# Tuning a nanobody against a DUF35 protein

Target, a DUF35 domain-containing protein from Micromonosporaceae: MDAGRVWRLYHRGELVGEIDEQSHDFPWTYGRFRPLPGFEPLRPLFVARSAALDADDDETMIRIGDEIRAAVTMTHPDGRPVAEFLLSIEDDEAGFRWHDEPFEDG

Starting binder, a 117-residue nanobody: EVQLVESGGGLVQPGGSLTLSCAASGFTFSSRDMAWYRQAPGKKRELVAYITRGGYADYMKSVKGRFTISRDNAKNSVYLQMNSLRAEDTAVYYCAAFLFIGNPDYWGQGTLVTVSS

In silico complex, binder last:
């Protein structure tokens, strides 16, 4: 268990939340989400995406996912920026995957 | 209706190569992370390779350097180039699509790869 690794979320340069890394199930990373007050304006997007997922509303889920990616930036535990990510936050649980640089096919 | 249809499996000798293909329909292919999984007899199904909607690829340790996943969004297809095949690569290979984070939401029927002398 890698309890010391903390990923950080920013909105317009302000820290809005932290994810305490807990487990991995390749390609996914899971952790405990701790919101800061600046996260509250973003919370409706995450709630709406979960609702779209539950309703099998694929188009809405994709659209909201893109809105989240436009509004949020993410950093590694060591502070390096994440180049691309897919991020889920439901209550105090986070799930995500990421990559840092263009990757040449294998 | 969502469909993932694999092809390209078969019998091959150790050291040989195969290309698996997966044709997708019934969902917005270009917006989905995709993967190849495999399941050998008596073993759990395991993720072999995944590719993000943006083309970033990664692999399980035992196939890295030997297998290459790729996608063609214009053809709604994902591929797995398998080189330097070994007996332990013998399995049914499944194409899978992720609607979101977690287990894949859509699965193909599988295509058998047998690596044998």
């Amino acid at each position: 268990m890698d309890a010391g690794r903390v990923w950080r979320l920013y909105h317009r340069g302000e820290l809005v939340g932290e994810i305490d890394e807990q487990s991995h199930d390749f390609p996914w990373t899971y952790g405990r989400f701790r919101p800061l007050p600046g996260f509250e304006p973003l919370r409706p997007l995450f709630v709406a995406r979960s609702a779209a997922l539950d309703a099998d509303d694929d188009e809405t889920m994709i659209r909201i996912g893109d809105e989240i990616r436009a509004a949020v930036t993410m950093t590694h535990p060591d502070g390096r920026p994440v180049a691309e990510f897919l991020l889920s936050i439901e209550d105090d649980e986070a799930g995500f995957r990421w990559h840092d640089e263009p990757f040449e096919d294998g | 209706e969502v469909q993932l249809v694999e092809s390209g499996g078969g019998l091959v000798q150790p050291g040989g190569s195969l290309t698996l293909s997966c044709a997708a329909s019934g969902f917005t292919f270009s917006s989905r992370d995709m993967a190849w999984y495999r399941q050998a007899p008596g073993k759990k199904r395991e993720l072999v390779a995944y590719i993000t909607r943006g083309g970033y690829a990664d692999y399980m340790k035992s196939v890295k350097g030997r297998f290459t996943i790729s996608r063609d969004n214009a053809k709604n297809s994902v591929y797995l180039q398998m080189n330097s095949l070994r007996a332990e690569d013998t399995a049914v290979y499944y194409c899978a699509a992720f609607l979101f984070i977690g287990n894949p939401d859509y699965w193909g029927q599988g295509t058998l790869v047998t690596v044998s002398s």

The target site includes strands carrying W28, Y30, L86, S88 and R97, a loop with F26 and P27, and a helical side where R49, L53 and M61 flank the loop residues D56 and D58. Numbering is sequential along each chain, with no antibody scheme.

All structures and effects on binding here are computational predictions, not measurements. Each design mutates the template, meaning the best binder so far.

## The CDR3 tip and the CDR2 flank

Problem: Is it true that I101L, in CDR3, would leave predicted binding unaffected?

Solution: No, predicted binding drops sharply. Binder I101 nestles against target W28, Y30, L86, L87, S88 and G95, whereas the leucine design finds no reliable placement. Leucine is equally greasy but branches farther from the backbone, so shape probably matters.

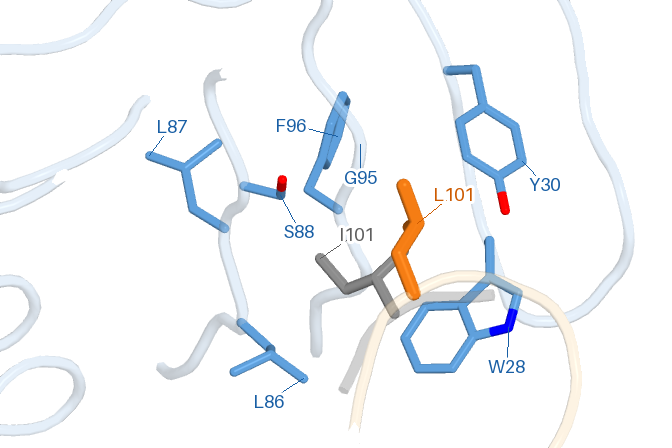
I101L overlaid on the template's pose near target W28, Y30 and L86, with the old side chain gray, the new one orange and target residues blue. Only one of the repeated predictions is pictured each time, with dashes for its possible hydrogen bonds; the text goes by what most predictions agree on, which may be fewer bonds.

Problem: True or false: Y56L, in CDR2, would cost some predicted binding.

Solution: False; predicted binding is retained, and the template stays. Leucine keeps the tyrosine's contact with target H99 and also reaches E84, suggesting that a ring is optional here.

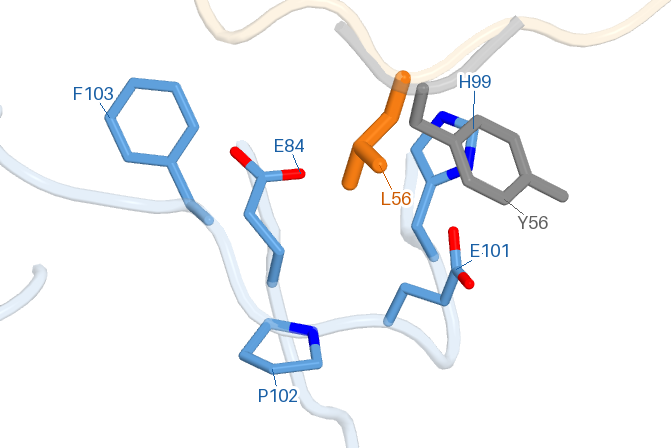
Y56L beside target E84 and H99.

Problem: Is the CDR3 variant L99D predicted to bind more tightly than the template?

Solution: No; computed binding is far weaker. Binder L99 rests on target L53 and M61, and with aspartate the docking becomes uncertain. Pulling a carboxylate out of water onto this oily patch is probably costly.

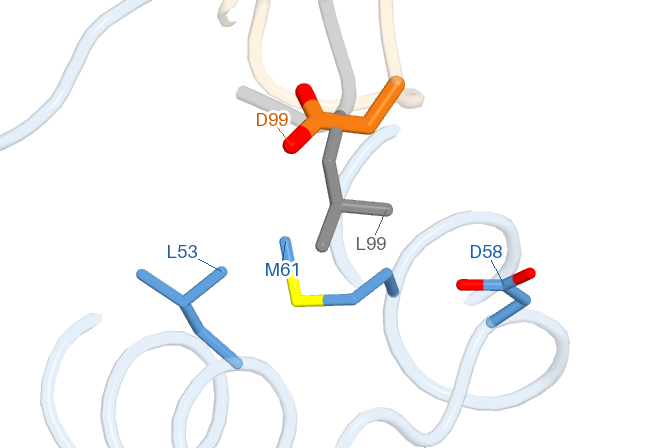
L99D with target L53, D58 and M61.

Problem: In predicted binding, is Y59A, in CDR2, an improvement or a regression?

Solution: A large regression, with no dependable arrangement of the complex. Binder Y59 only grazes target F26, so its contacts do not explain this. The ring may support the nanobody's own structure.

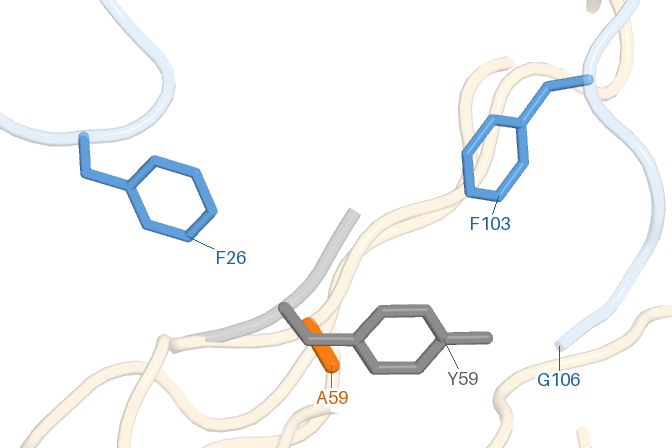
Y59A overlaid on the template's pose, with target F26 and F103.

Problem: Would G102F, in CDR3, leave modelled binding unaffected?

Solution: No, modelled binding falls steeply. Binder G102 makes a backbone hydrogen bond to target W28, while the phenylalanine design has no convincing fit. A large ring may crowd this spot or restrict the loop.

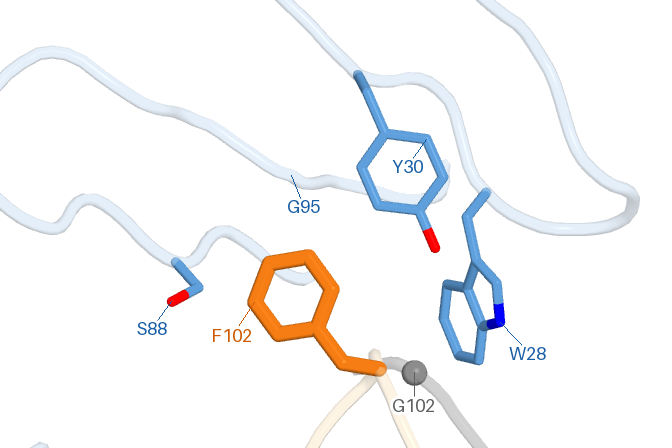
G102F near target W28 and Y30.

Problem: True or false: I101R would be expected to cost the binder some binding.

Solution: True, much predicted binding is lost, and the placement becomes unreliable. Long, charged arginine seems a poor match for the largely nonpolar surface that isoleucine covers around target W28 and L86.

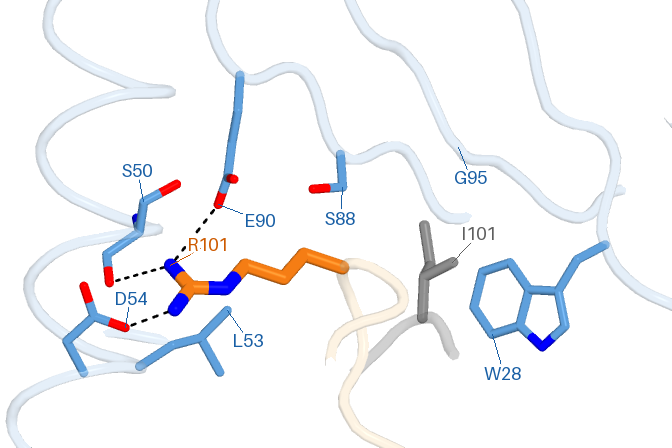
I101R with target W28, S88 and E90.

Problem: Is D58I + I101L, in CDR2 and CDR3, predicted to bind more tightly than the template?

Solution: No; predicted binding is weaker. Binder I58 touches target F26, as the aspartate does. Binder L101 keeps target W28 and L86 and adds F96, but loses Y30 and L87. The setback is milder than with I101L alone, hinting that a nonpolar residue at binder position 58 compensates in part.

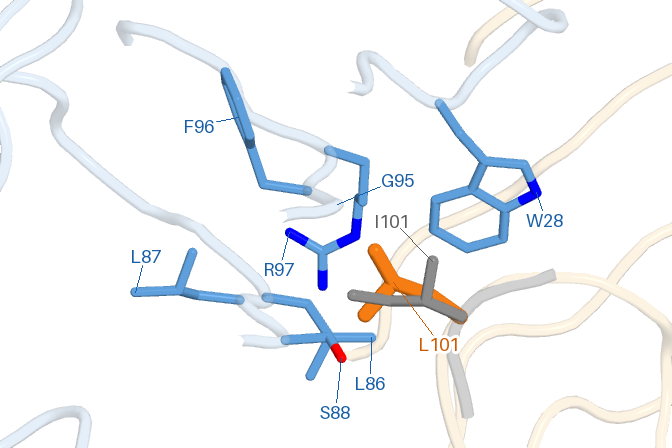
I101L in the double mutant, with target W28, L86 and F96.

Problem: In computed binding, is Y56R + I101R an improvement or a regression?

Solution: A large regression. Arginines replace the residues lying against target H99 and the W28 patch, and no trustworthy complex emerges. I101R alone fares similarly, so the effect of Y56R is unclear.

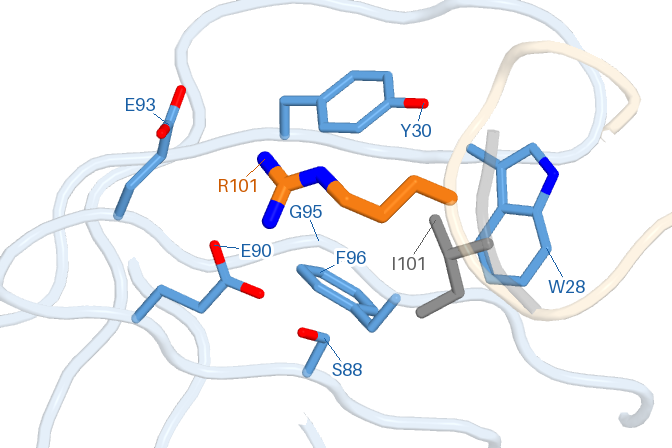
I101R in the double mutant, near target W28, Y30 and S88.

Problem: Is it true that I101F would leave predicted binding unaffected?

Solution: No, predicted binding drops greatly. Isoleucine's fit against the target strands gives way to an uncertain placement. As with leucine, being hydrophobic appears insufficient. The starting binder remains the template.

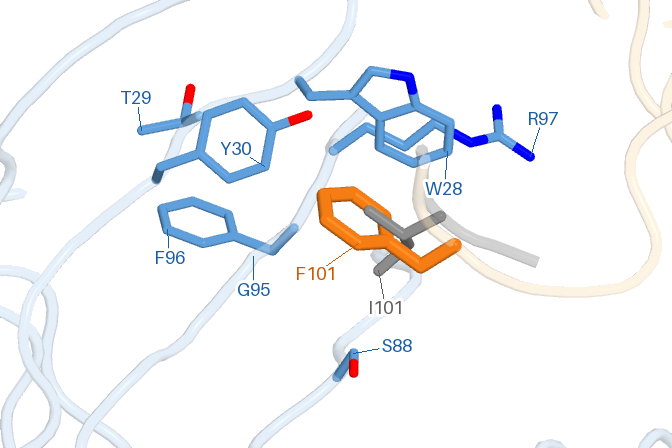
I101F with target W28, Y30 and F96.

## The target's helical side

Problem: True or false: R32Y + D105Y, in CDR1 and CDR3, would cost some predicted binding.

Solution: False; the design gains predicted binding and becomes the template. Binder Y32 replaces a salt bridge to target D58 with a hydrogen bond. Binder D105 has no lasting target contact, whereas Y105 lies against target D58 and M61 and hydrogen-bonds to the D56 backbone. Elsewhere, binder M60 meets target F26, and binder G102 loses its bond to target W28. Trading an acid for a ring beside an acidic loop plausibly helps, but neither mutation is tested alone.

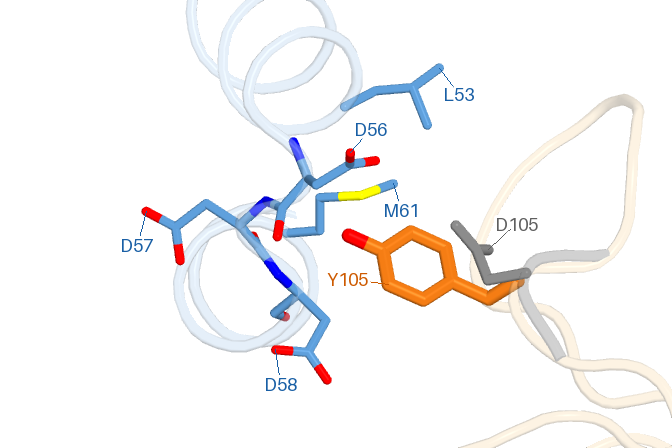
D105Y near target D56, D58 and M61, with the old binder overlaid on the new pose.

Problem: Is the CDR3 variant F100L predicted to bind more tightly than this template?

Solution: Yes, it is modelled to bind more tightly and is carried forward. Leucine keeps the phenylalanine's contacts with target R49 and M61 but gives up L53 and S88. Meanwhile, binder Y105 and Y106 gain hydrogen bonds to target D56 and D58, respectively. Removing the rigid ring may let CDR3 settle against the acidic loop.

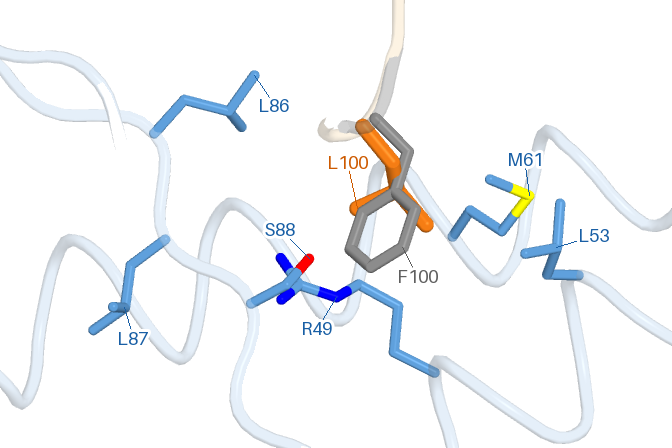
F100L among target R49, L53 and M61.

## Between the strands and the helices

Problem: In predicted binding, is G102V an improvement or a regression?

Solution: A large regression. Glycine only brushes target W28 in this template, while valine contacts W28 and Y30 and makes a backbone hydrogen bond to W28. However, binder L100 leaves target R49 and M61 for L86, and binder T52 loses target R97. The local gain seems to come at the expense of the wider fit.

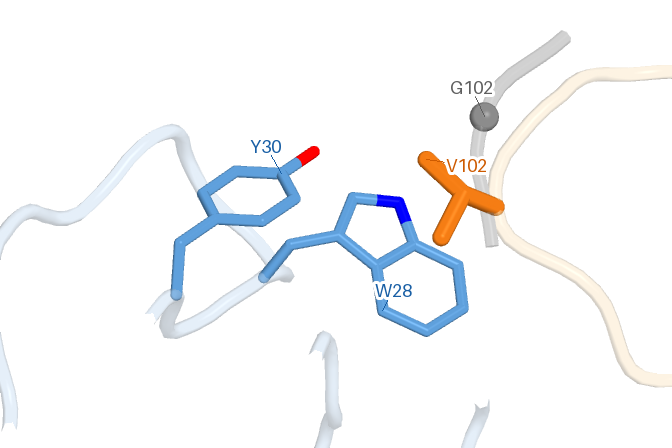
G102V beside target W28 and Y30.

Problem: Is it true that Y56F would leave computed binding unaffected?

Solution: Yes, computed binding is essentially unaffected, so the template keeps tyrosine. Phenylalanine still meets target E84 and H99, though no longer P102. The hydroxyl apparently adds little.

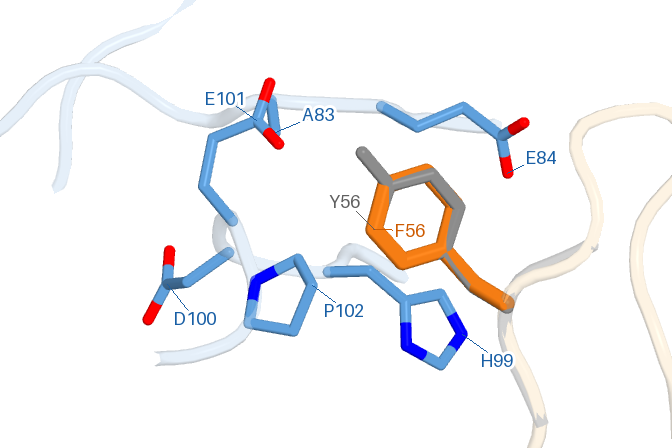
Y56F with target E84, H99 and P102.

Problem: True or false: L100M would cost some modelled binding.

Solution: False; modelled binding is retained, and leucine stays. Methionine holds target R49 and M61 and adds L53, while binder Y106 loses its hydrogen bond to target D58. Either nonaromatic, hydrophobic side chain seems to suit this position.

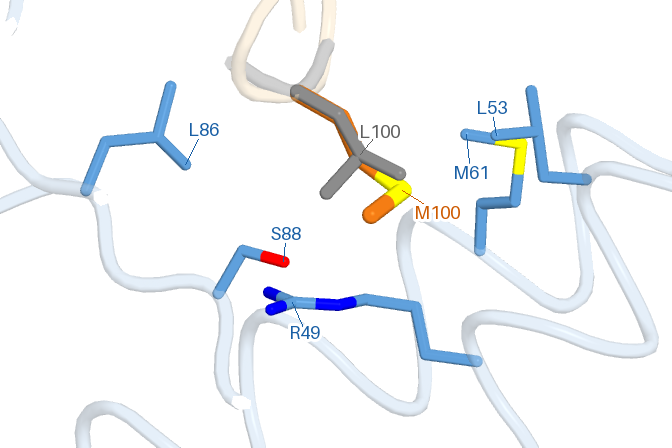
L100M among target R49, L53 and M61.

Problem: On the current template, is Y56R + I101R predicted to tighten binding?

Solution: No; predicted binding is weaker. Binder R56 keeps target H99 and adds a salt bridge to E84 and a hydrogen bond to the D100 backbone. Binder R101 hydrogen-bonds to target S88 but loses the isoleucine's contacts with L86 and F96. The salt bridge from binder R53 to target D66 also goes. The new polar bonds apparently cannot repay these losses.

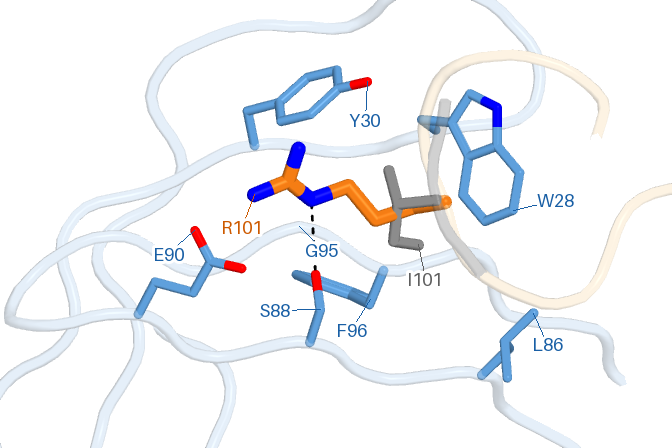
I101R in the double mutant, with target W28, L86, S88 and F96.

## Around target F26 and W28

Problem: In computed binding, is Y59H an improvement or a regression?

Solution: Neither; it performs on par, and the template is unchanged. Histidine, like tyrosine, hardly reaches target F26. Set beside the alanine result, this suggests that a ring here has a structural role.

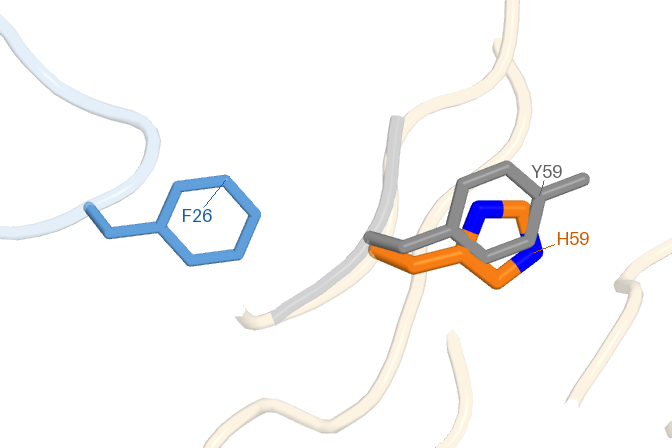
Y59H with target F26.

Problem: Is it true that D58M, in the binder's CDR2, would leave predicted binding unaffected?

Solution: No, predicted binding rises, and this design becomes the template. Both side chains lie against target F26, but flexible, nonpolar methionine is probably a better partner for an aromatic ring than a carboxylate is. That agrees with the hint from D58I. The gain comes despite losses elsewhere, including the salt bridge from binder R53 to target D66.

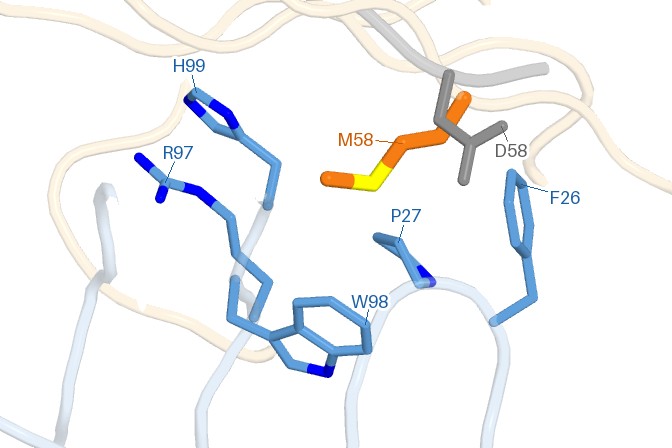
Binder D58M near target F26, P27 and R97.

Problem: True or false: with binder M58 in place, G102V would cost some predicted binding.

Solution: False; predicted binding is retained, though the template keeps glycine. Valine presses on target W28 and Y30, which glycine only skims, and this time binder L100 keeps its partners. Perhaps M58 steadies the complex enough to accommodate valine. A mutation's effect can depend on its template.

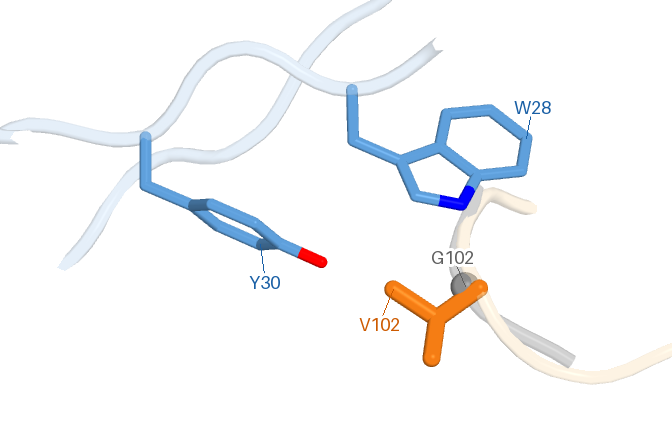
G102V on the M58 template, beside target W28 and Y30.

Problem: Is the CDR3 variant F98S expected to bind more tightly than the template?

Solution: No; predicted binding is far weaker. Binder F98 leans on target W28, whereas small, polar serine makes no persistent target contact. Binder M60 also loses target F26, and binder Y105 its hydrogen bond to target D56. The ring probably helps anchor the interface.

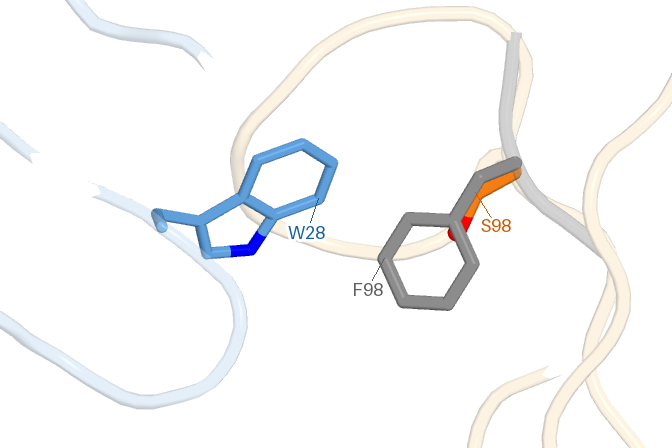
F98S with target W28.

## The whole interface

The best design carries R32Y + D58M + F100L + D105Y. It is predicted to bind far better than the starting nanobody, with a confidently modelled interface.

Final sequence: EVQLVESGGGLVQPGGSLTLSCAASGFTFSSYDMAWYRQAPGKKRELVAYITRGGYAMYMKSVKGRFTISRDNAKNSVYLQMNSLRAEDTAVYYCAAFLLIGNPYYWGQGTLVTVSS

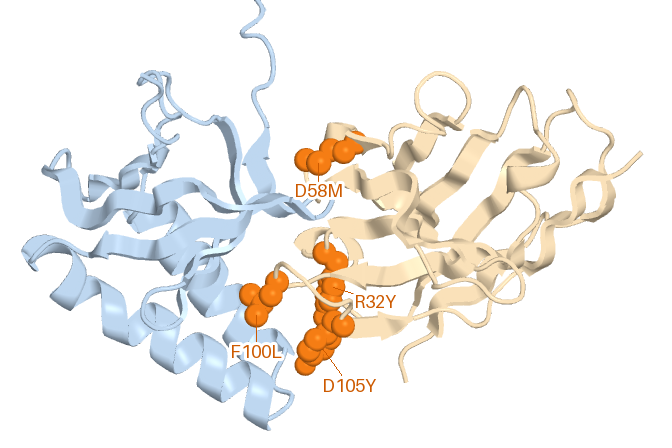
The final complex, with the target pale blue, the binder pale orange and side chains that differ from the start as orange spheres.

The predictions favor a hydrophobic CDR3 of a particular shape. Binder F98 meets target W28, L99 covers the helix around target M61, and leucine or methionine at 100 reaches target R49 and M61. At binder position 101, isoleucine suits the strands better than leucine, phenylalanine or arginine, and glycine is the safest choice at 102.

Around this core, they favor methionine at binder position 58 against target F26, and tyrosines at 32 and 105, tested only together, against the target's acidic loop. Binder position 56 accepts tyrosine, phenylalanine or leucine, and 59 accepts tyrosine or histidine. The salt bridge from binder D33 to target R97 persists, but its worth is untested.

The predictions argue against aspartate at binder position 99, arginine at 101, a bulky ring at 102, and shrinking the rings at 98 or 59 to small side chains. Overall, they reward well-fitting nonpolar surfaces more consistently than added salt bridges.